# Replacements in a minibinder against UDP-glucose 4-epimerase

The target is UDP-glucose 4-epimerase from Pseudomonadota.

Target sequence: MPTDRVIATPEAVALLDRLAAKHGPLMLHLSGGCCDGSAPLCLPLGEFRLGGRDLCLGTVAGAPFCMSDDTFQWWRNTQVILDVIQARGGGFSLEAPDGVRFTARARLFTDDELAGLSDPRPAEHL

Starting binder sequence: PRYKEVYVAYLPDADEEVKEALEELKKIKDEDEIIRKVYEKFKDYSEEELEKNFRGIIFYDEDGNSVMKSALELRRLGEEQ

In silico complex, binder last:
């Protein structure tokens, strides 16, 4: 059975649906070289220019979830669980005016799940 | 530093005066000049006012690499200048 590299909590799906209704198609990008607890950015699809080193790990609520191949090396054996937390602070991310932030939780895949994983796809031309 | 290209991200509901000012930033490739203009325009805004208007800027270099700076970060950098 294929295993998803990225999944989302019901709260994150609901927030993505609301943001897509307001802003059109969305994308998520986890920038940077590490780390557990990083905040992925939620952006209008097409706003951020994806490069040849960017990978798409899957979709959540219709939005591609992307990261660089360098970042993916850190996440290779770990499922991304997109969630929402209450957090103040402005930022580039579309959810910031709502007083919330997306967050990426990390869950190690089991051995059976690892056997079912496929490689993420290149994201350059999404 | 100078960049090949900048993309200025503002909200559709931004004040029209703000949209006009931000559109002019797209013509500028020098990061230090952009930072000065952001600070000059927004120094008296609250964080809430700023976030309702201006998300930040994506800077693209000649190699296609990008750097994103939020509106609050850009203003802070201008204050430090």
């Amino acid at each position: 059975m294929p295993t998803d590299r990225v999944i989302a909590t019901p709260e994150a799906v609901a927030l993505l649906d609301r943001l897509a209704a307001k802003h059109g198609p969305l994308m998520l990008h986890l920038s940077g070289g590490c780390c557990d607890g990083s905040a992925p950015l939620c952006l209008p699809l097409g706003e951020f220019r994806l490069g040849g080193r960017d990978l798409c790990l899957g979709t959540v609520a219709g939005a591609p979830f992307c990261m660089s191949d360098d970042t993916f090396q850190w996440w290779r054996n770990t499922q991304v669980i997109l969630d929402v937390i209450q957090a103040r602070g402005g930022g580039f991310s579309l959810e910031a005016p709502d007083g919330v932030r997306f967050t990426a939780r990390a869950r190690l895949f089991t051995d059976d799940e690892l056997a079912g994983l496929s490689d993420p796809r290149p994201a350059e031309h999404l | 530093p100078r960049y090949k290209e900048v993309y200025v991200a503002y909200l559709p509901d931004a004040d029209e005066e703000v949209k006009e000012a931000l559109e002019e930033l797209k013509k500028i490739k020098d990061e230090d000049e952009i930072i000065r203009k952001v600070y000059e325009k927004f120094k008296d805004y609250s964080e809430e006012e700023l976030e309702k208007n201006f998300r930040g800027i994506i800077f693209y270099d000649e190699d296609g690499n990008s750097v994103m700076k939020s509106a609050l970060e850009l203003r802070r950098l201008g204050e430090e200048q």

All structures and binding effects described here are computed, and none was measured experimentally.

## Step 1: L11W

L11W ranks higher than the starting design and becomes the reference. Leu11, in a binder loop, has no stable target contact, whereas tryptophan lies against target Leu94 and Pro97. The large indole probably covers nonpolar surface that leucine cannot reach. The gain comes despite the loss of binder Glu51's hydrogen bond to the target Gly90 backbone, and of contacts from binder Arg55 to Leu94 and binder Leu72 to Gly90.

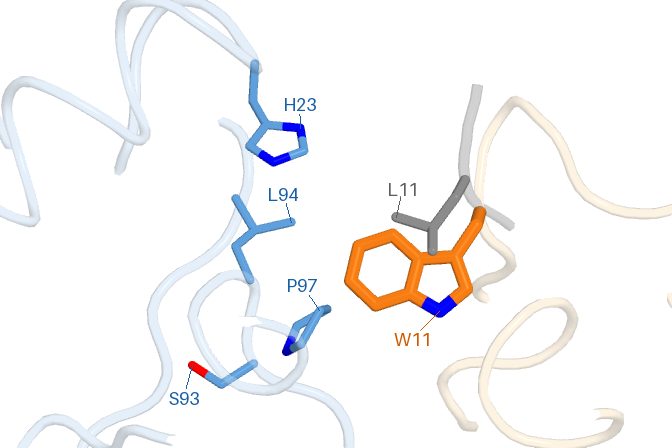
L11W with target His23, Ser93, Leu94 and Pro97, showing the old side chain in gray, the new one in orange and target residues in blue. Here and below, any dashes link polar atoms that lie close in one sampled model; the discussion ignores those that don't recur across predictions.

## Step 2: Y7F

Y7F leaves the ranking about the same, and the reference is kept. On the binder's first strand, phenylalanine rests against target Glu47 as tyrosine does, while binder Glu51 loses contact with target Gly90. The hydroxyl appears to add little.

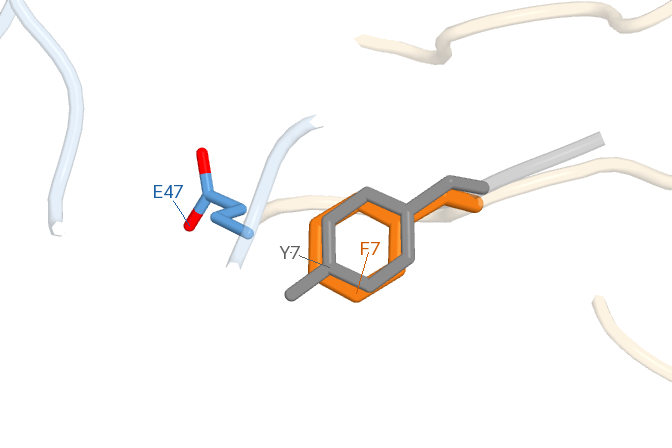
Y7F beside target Glu47.

## Step 3: I34V/L72Q

The calculation favors I34V/L72Q, which becomes the reference. Position 34, in the binder's second helix, has no stable target contact with either residue. In the fourth helix, Gln72 meets target Gly90 and hydrogen-bonds to the Gly91 backbone, where Leu72 had no lasting contact. An amide suits the exposed peptide groups of a glycine-rich loop, although neither replacement is tested alone.

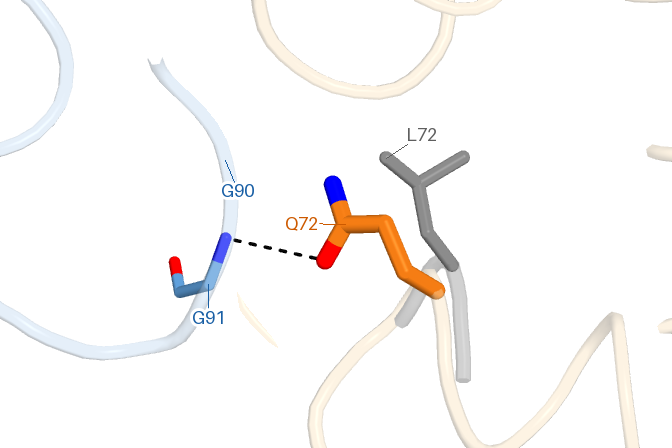
L72Q beside target Gly90 and Gly91.

## Step 4: Y7A

With Y7A, predicted affinity is essentially unchanged, and the reference stands. Binder Tyr7 now both touches and hydrogen-bonds to target Glu47, and alanine does neither. Together with Y7F, this suggests that even the ring is dispensable.

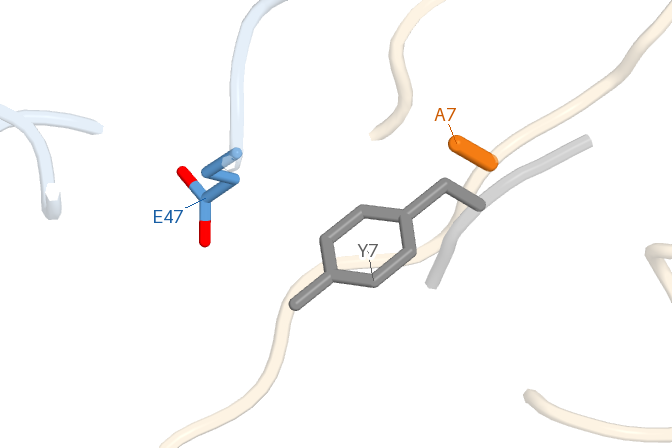
Y7A beside target Glu47.

## Step 5: I58V

I58V is inferior by the score and is dropped. Ile58, on the binder's second strand, lies against target Phe92. Valine keeps that contact and also touches target Phe48, so the contacts do not explain the decline. The smaller side chain may fill the space less well.

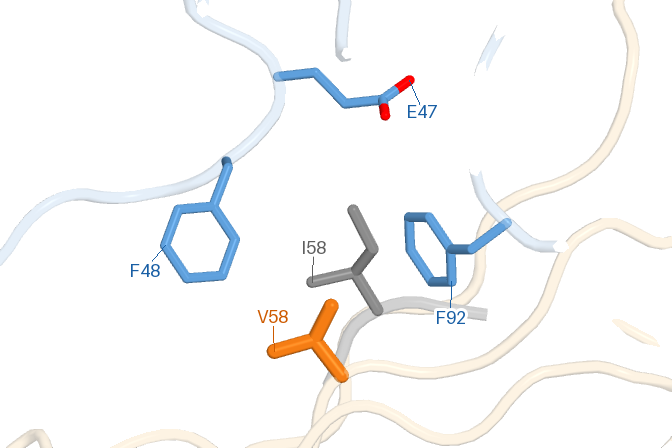
I58V with target Glu47, Phe48 and Phe92.

## Step 6: E5L/R55K

E5L/R55K ranks much lower and is discarded. In the reference, Glu5 on the binder's first strand forms a salt bridge with target Arg49. Arg55, on the second strand, forms a salt bridge with target Glu47, hydrogen-bonds to the Phe92 backbone and lies against Phe92. The variant cannot be placed reliably on the target. Leucine removes a charge and lysine lacks arginine's broad guanidinium group, so either could be responsible.

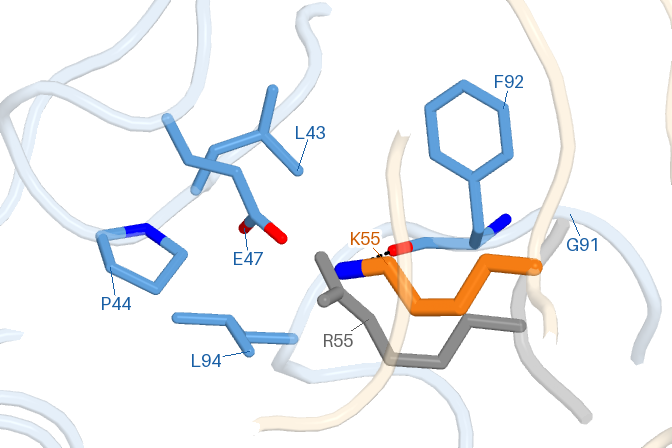
R55K with target Leu43, Pro44, Glu47, Gly91, Phe92 and Leu94.

## Step 7: E5Q/E51D

Predicted affinity decreases with E5Q/E51D, so the reference stays. Neutral Gln5 only grazes target Arg49, giving up the salt bridge. In the binder's third helix, the shorter Asp51 keeps target Gly90 but loses Gly89. Binder Ser70 and Gln72 also lose their hold on the glycine loop. The cost cannot be assigned to either replacement alone.

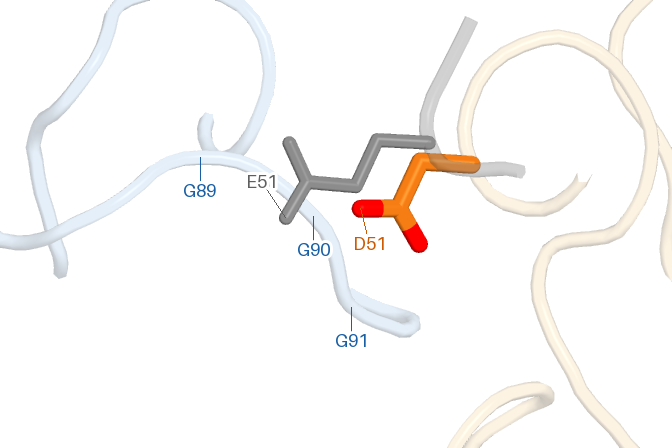
E51D beside target Gly89, Gly90 and Gly91.

## Step 8: R55M

R55M is strongly disfavored by the calculation and is not kept. No dependable binding arrangement emerges. Methionine is long and flexible, but it cannot reproduce arginine's salt bridge to target Glu47 or its hydrogen bond to the Phe92 backbone. Nonpolar contact alone seems insufficient here.

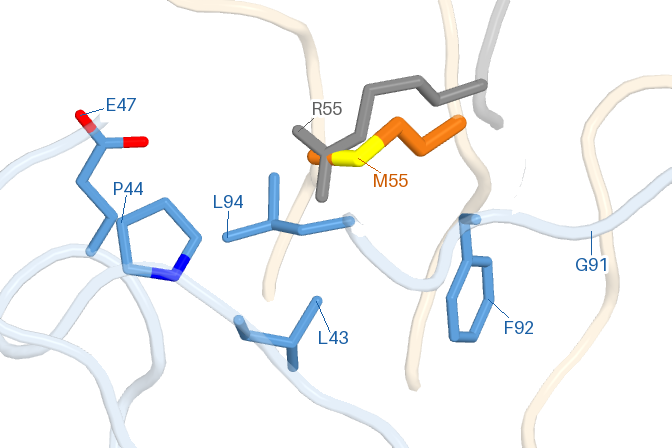
R55M with target Leu43, Pro44, Glu47, Gly91, Phe92 and Leu94.

## Step 9: N65Q/S70I

N65Q/S70I is far inferior by the score and is set aside. Both positions lie on the binder's third strand. Asn65 has no stable target contact, and Gln65 merely brushes target Gly51 through Asp54 and target Ser68. Binder Ser70 sits against target Gly91, whereas Ile70 only skims Phe92. A branched side chain may crowd this close approach, though its effect is not isolated.

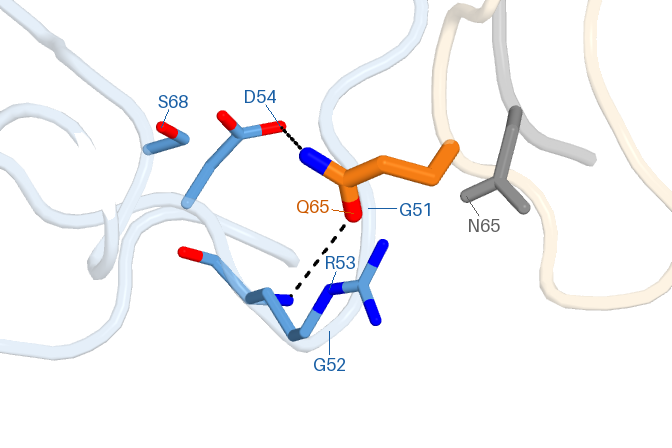
N65Q with target Gly51, Gly52, Arg53, Asp54 and Ser68.

## Step 10: R55W/I57V

Predicted affinity decreases sharply with R55W/I57V, which is not retained. The binder's position on the target becomes uncertain. Tryptophan offers bulk but no positive charge for target Glu47, and Ile57, on the same binder strand, had only marginal contact with target Phe92. Given R55M, losing the arginine could be enough to explain the result.

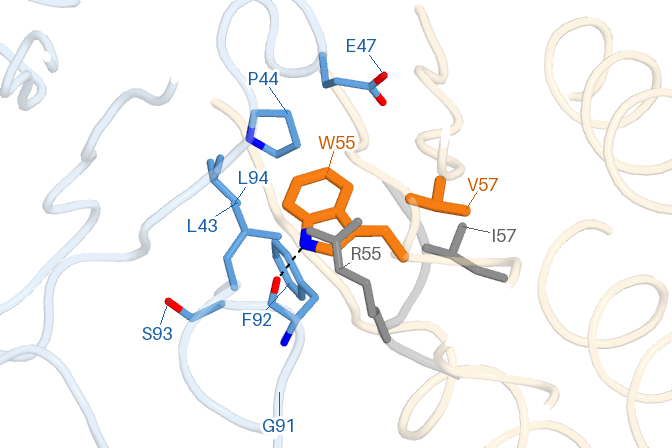
R55W/I57V with target Leu43, Pro44, Glu47, Gly91, Phe92, Ser93 and Leu94.

## Step 11: R55I

R55I ranks far below the reference and is dropped. The modelled complex is again unreliable. Isoleucine generally suits a strand, but it has neither the reach nor the polar groups with which arginine links target Glu47 and the Phe92 backbone.

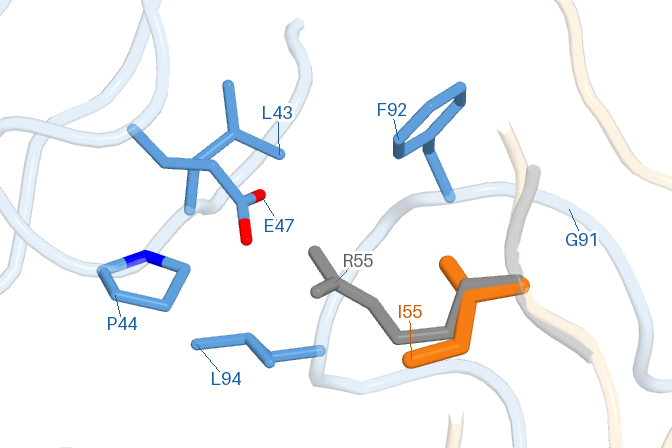
R55I laid onto the reference pose, with target Leu43, Pro44, Glu47, Gly91, Phe92 and Leu94.

## Step 12: A9V/E51K

The calculation strongly disfavors A9V/E51K, leaving the reference in place. On the binder's first strand, Val9 keeps alanine's contact with target Phe92 and also reaches Glu47, with which binder Tyr7 loses its interactions. Lys51 keeps target Gly89 but loses Gly90. Since Y7A is tolerated, the Tyr7 loss is an unlikely explanation. Crowding at position 9 and charge reversal at 51 both remain possible.

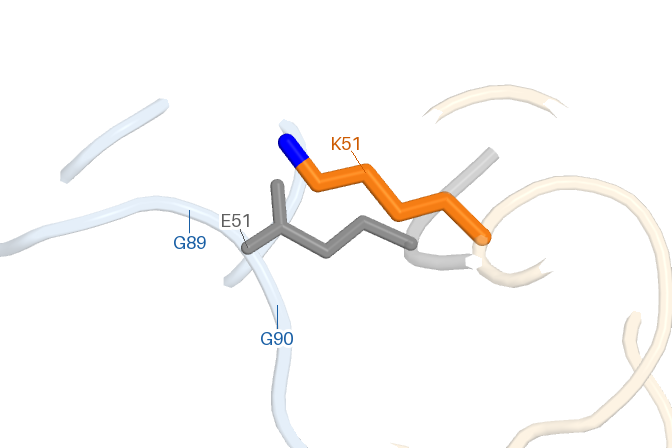
E51K beside target Gly89 and Gly90.

## Step 13: E51P/R55K

E51P/R55K ranks much lower and is discarded. No trustworthy placement is found, so the new contacts are unknown. Proline may distort the binder helix facing target Gly89 and Gly90, and lysine may fail to engage target Glu47 and Phe92 together. Both variants containing Lys55 fare poorly, but each carries a second replacement.

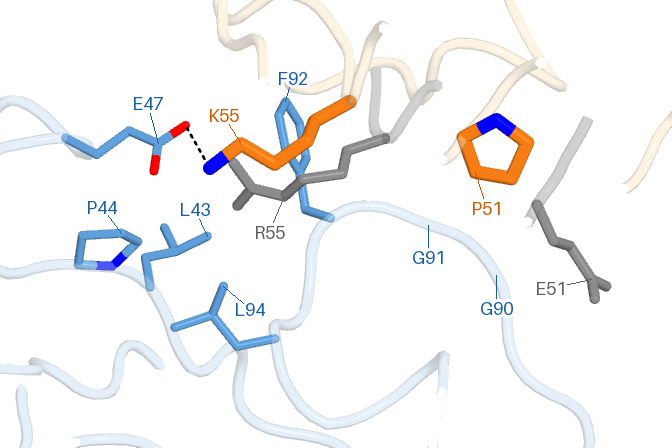
E51P/R55K with target Leu43, Pro44, Glu47, Gly90, Gly91, Phe92 and Leu94.

## Step 14: S70H

S70H lowers predicted affinity and is not carried forward. Histidine touches target Gly91 just as serine does, so the contacts give no clear reason. Considered with the Ile70 variant, the result suggests limited room beside the glycine loop.

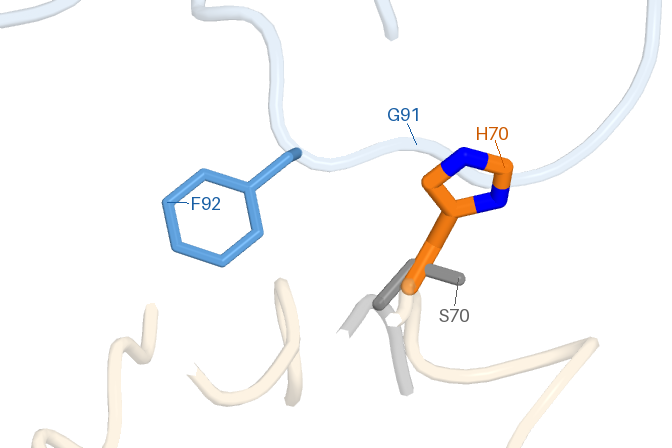
S70H beside target Gly91 and Phe92.

## Step 15: R55S

R55S is markedly inferior by the score, and the reference stays. The binder again lacks a well-defined placement. Serine is polar but uncharged, and probably too short to span target Glu47 and Phe92. Neither a small polar residue nor the nonpolar ones tried can stand in for arginine.

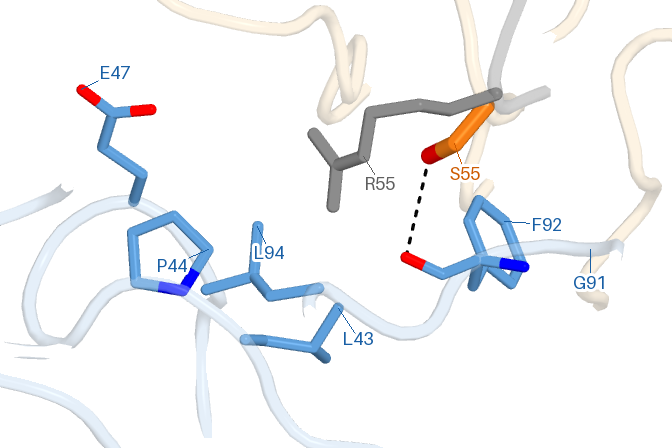
R55S with target Leu43, Pro44, Glu47, Gly91, Phe92 and Leu94.

## Step 16: E51S

E51S ranks about level with the reference, which is retained. Binder Glu51 rests against target Gly89 and Gly90, while serine hardly reaches them. Neither these contacts nor the negative charge appears essential, so their loss alone is unlikely to explain the earlier paired replacements at this position.

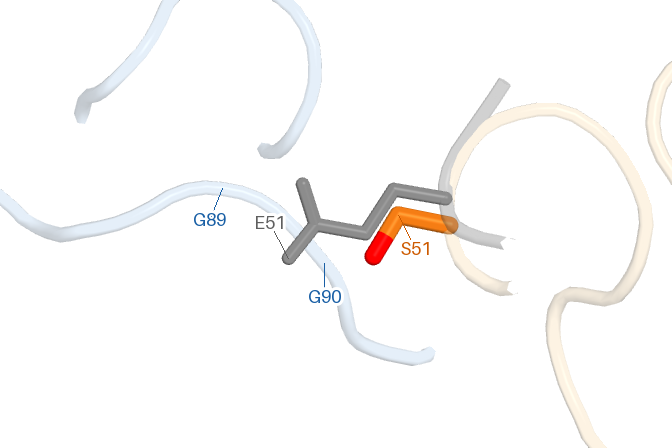
E51S beside target Gly89 and Gly90.

## Step 17: V18L/M68I

Predicted affinity increases with V18L/M68I, which becomes the reference. Position 18, in the binder's first helix, has no stable target contact before or after. On the third strand, Met68 touches target Leu41 and Phe48, whereas Ile68 lies against Phe48 and Phe92.

Binder Pro12, Arg55 and Ser70 gain contacts with target His23, Leu94 and Phe92, respectively. Binder Glu51 loses its close fit against target Gly90, and binder Ser66 loses target Phe48. A compact, branched side chain may suit the two aromatic rings, but a contribution from Leu18 cannot be excluded.

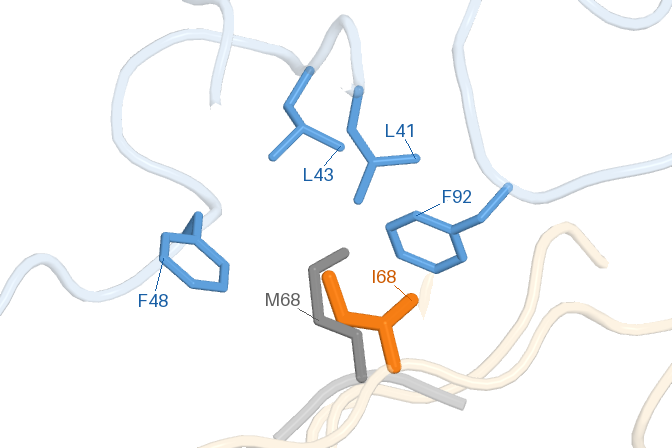
M68I with target Leu41, Leu43, Phe48 and Phe92.

## Final design

The best design carries L11W/V18L/I34V/M68I/L72Q. It ranks far higher than the starting design, and its interface is predicted with confidence.

Final binder sequence: PRYKEVYVAYWPDADEELKEALEELKKIKDEDEVIRKVYEKFKDYSEEELEKNFRGIIFYDEDGNSVIKSAQELRRLGEEQ

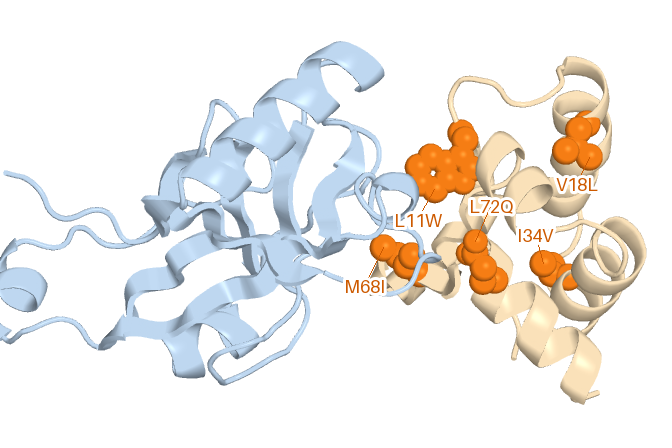
The final complex, with the target in pale blue, the binder in pale orange and side chains that differ from the start as orange spheres.

## What the predictions favor

The predictions most clearly favor arginine at binder position 55, where it links target Glu47 to the Phe92 backbone. Every variant without it ranks far lower.

Target Phe92 is also surrounded by binder Ala9, Ile58, Ile68 and Ser70. Isoleucine is favored over valine at 58, and serine over histidine at 70. Tryptophan at 11 extends the nonpolar interface to target Leu94 and Pro97. Ile68 against target Phe48 and Phe92, and Gln72 against the glycine loop's backbone, each belong to a favored pair of replacements.

Target Arg49 is held by a salt bridge from binder Glu5 and a backbone hydrogen bond from binder Tyr60. Both seem worth keeping, although Glu5 is replaced only in pairs and Tyr60 is untested. Binder position 7 tolerates phenylalanine or alanine, and 51 tolerates serine.

The predictions argue against replacing Arg55, shortening Ile58 or enlarging Ser70. With less certainty about the cause, they also disfavor combinations that remove the charge at 5, enlarge Ala9, or put aspartate, lysine or proline at 51.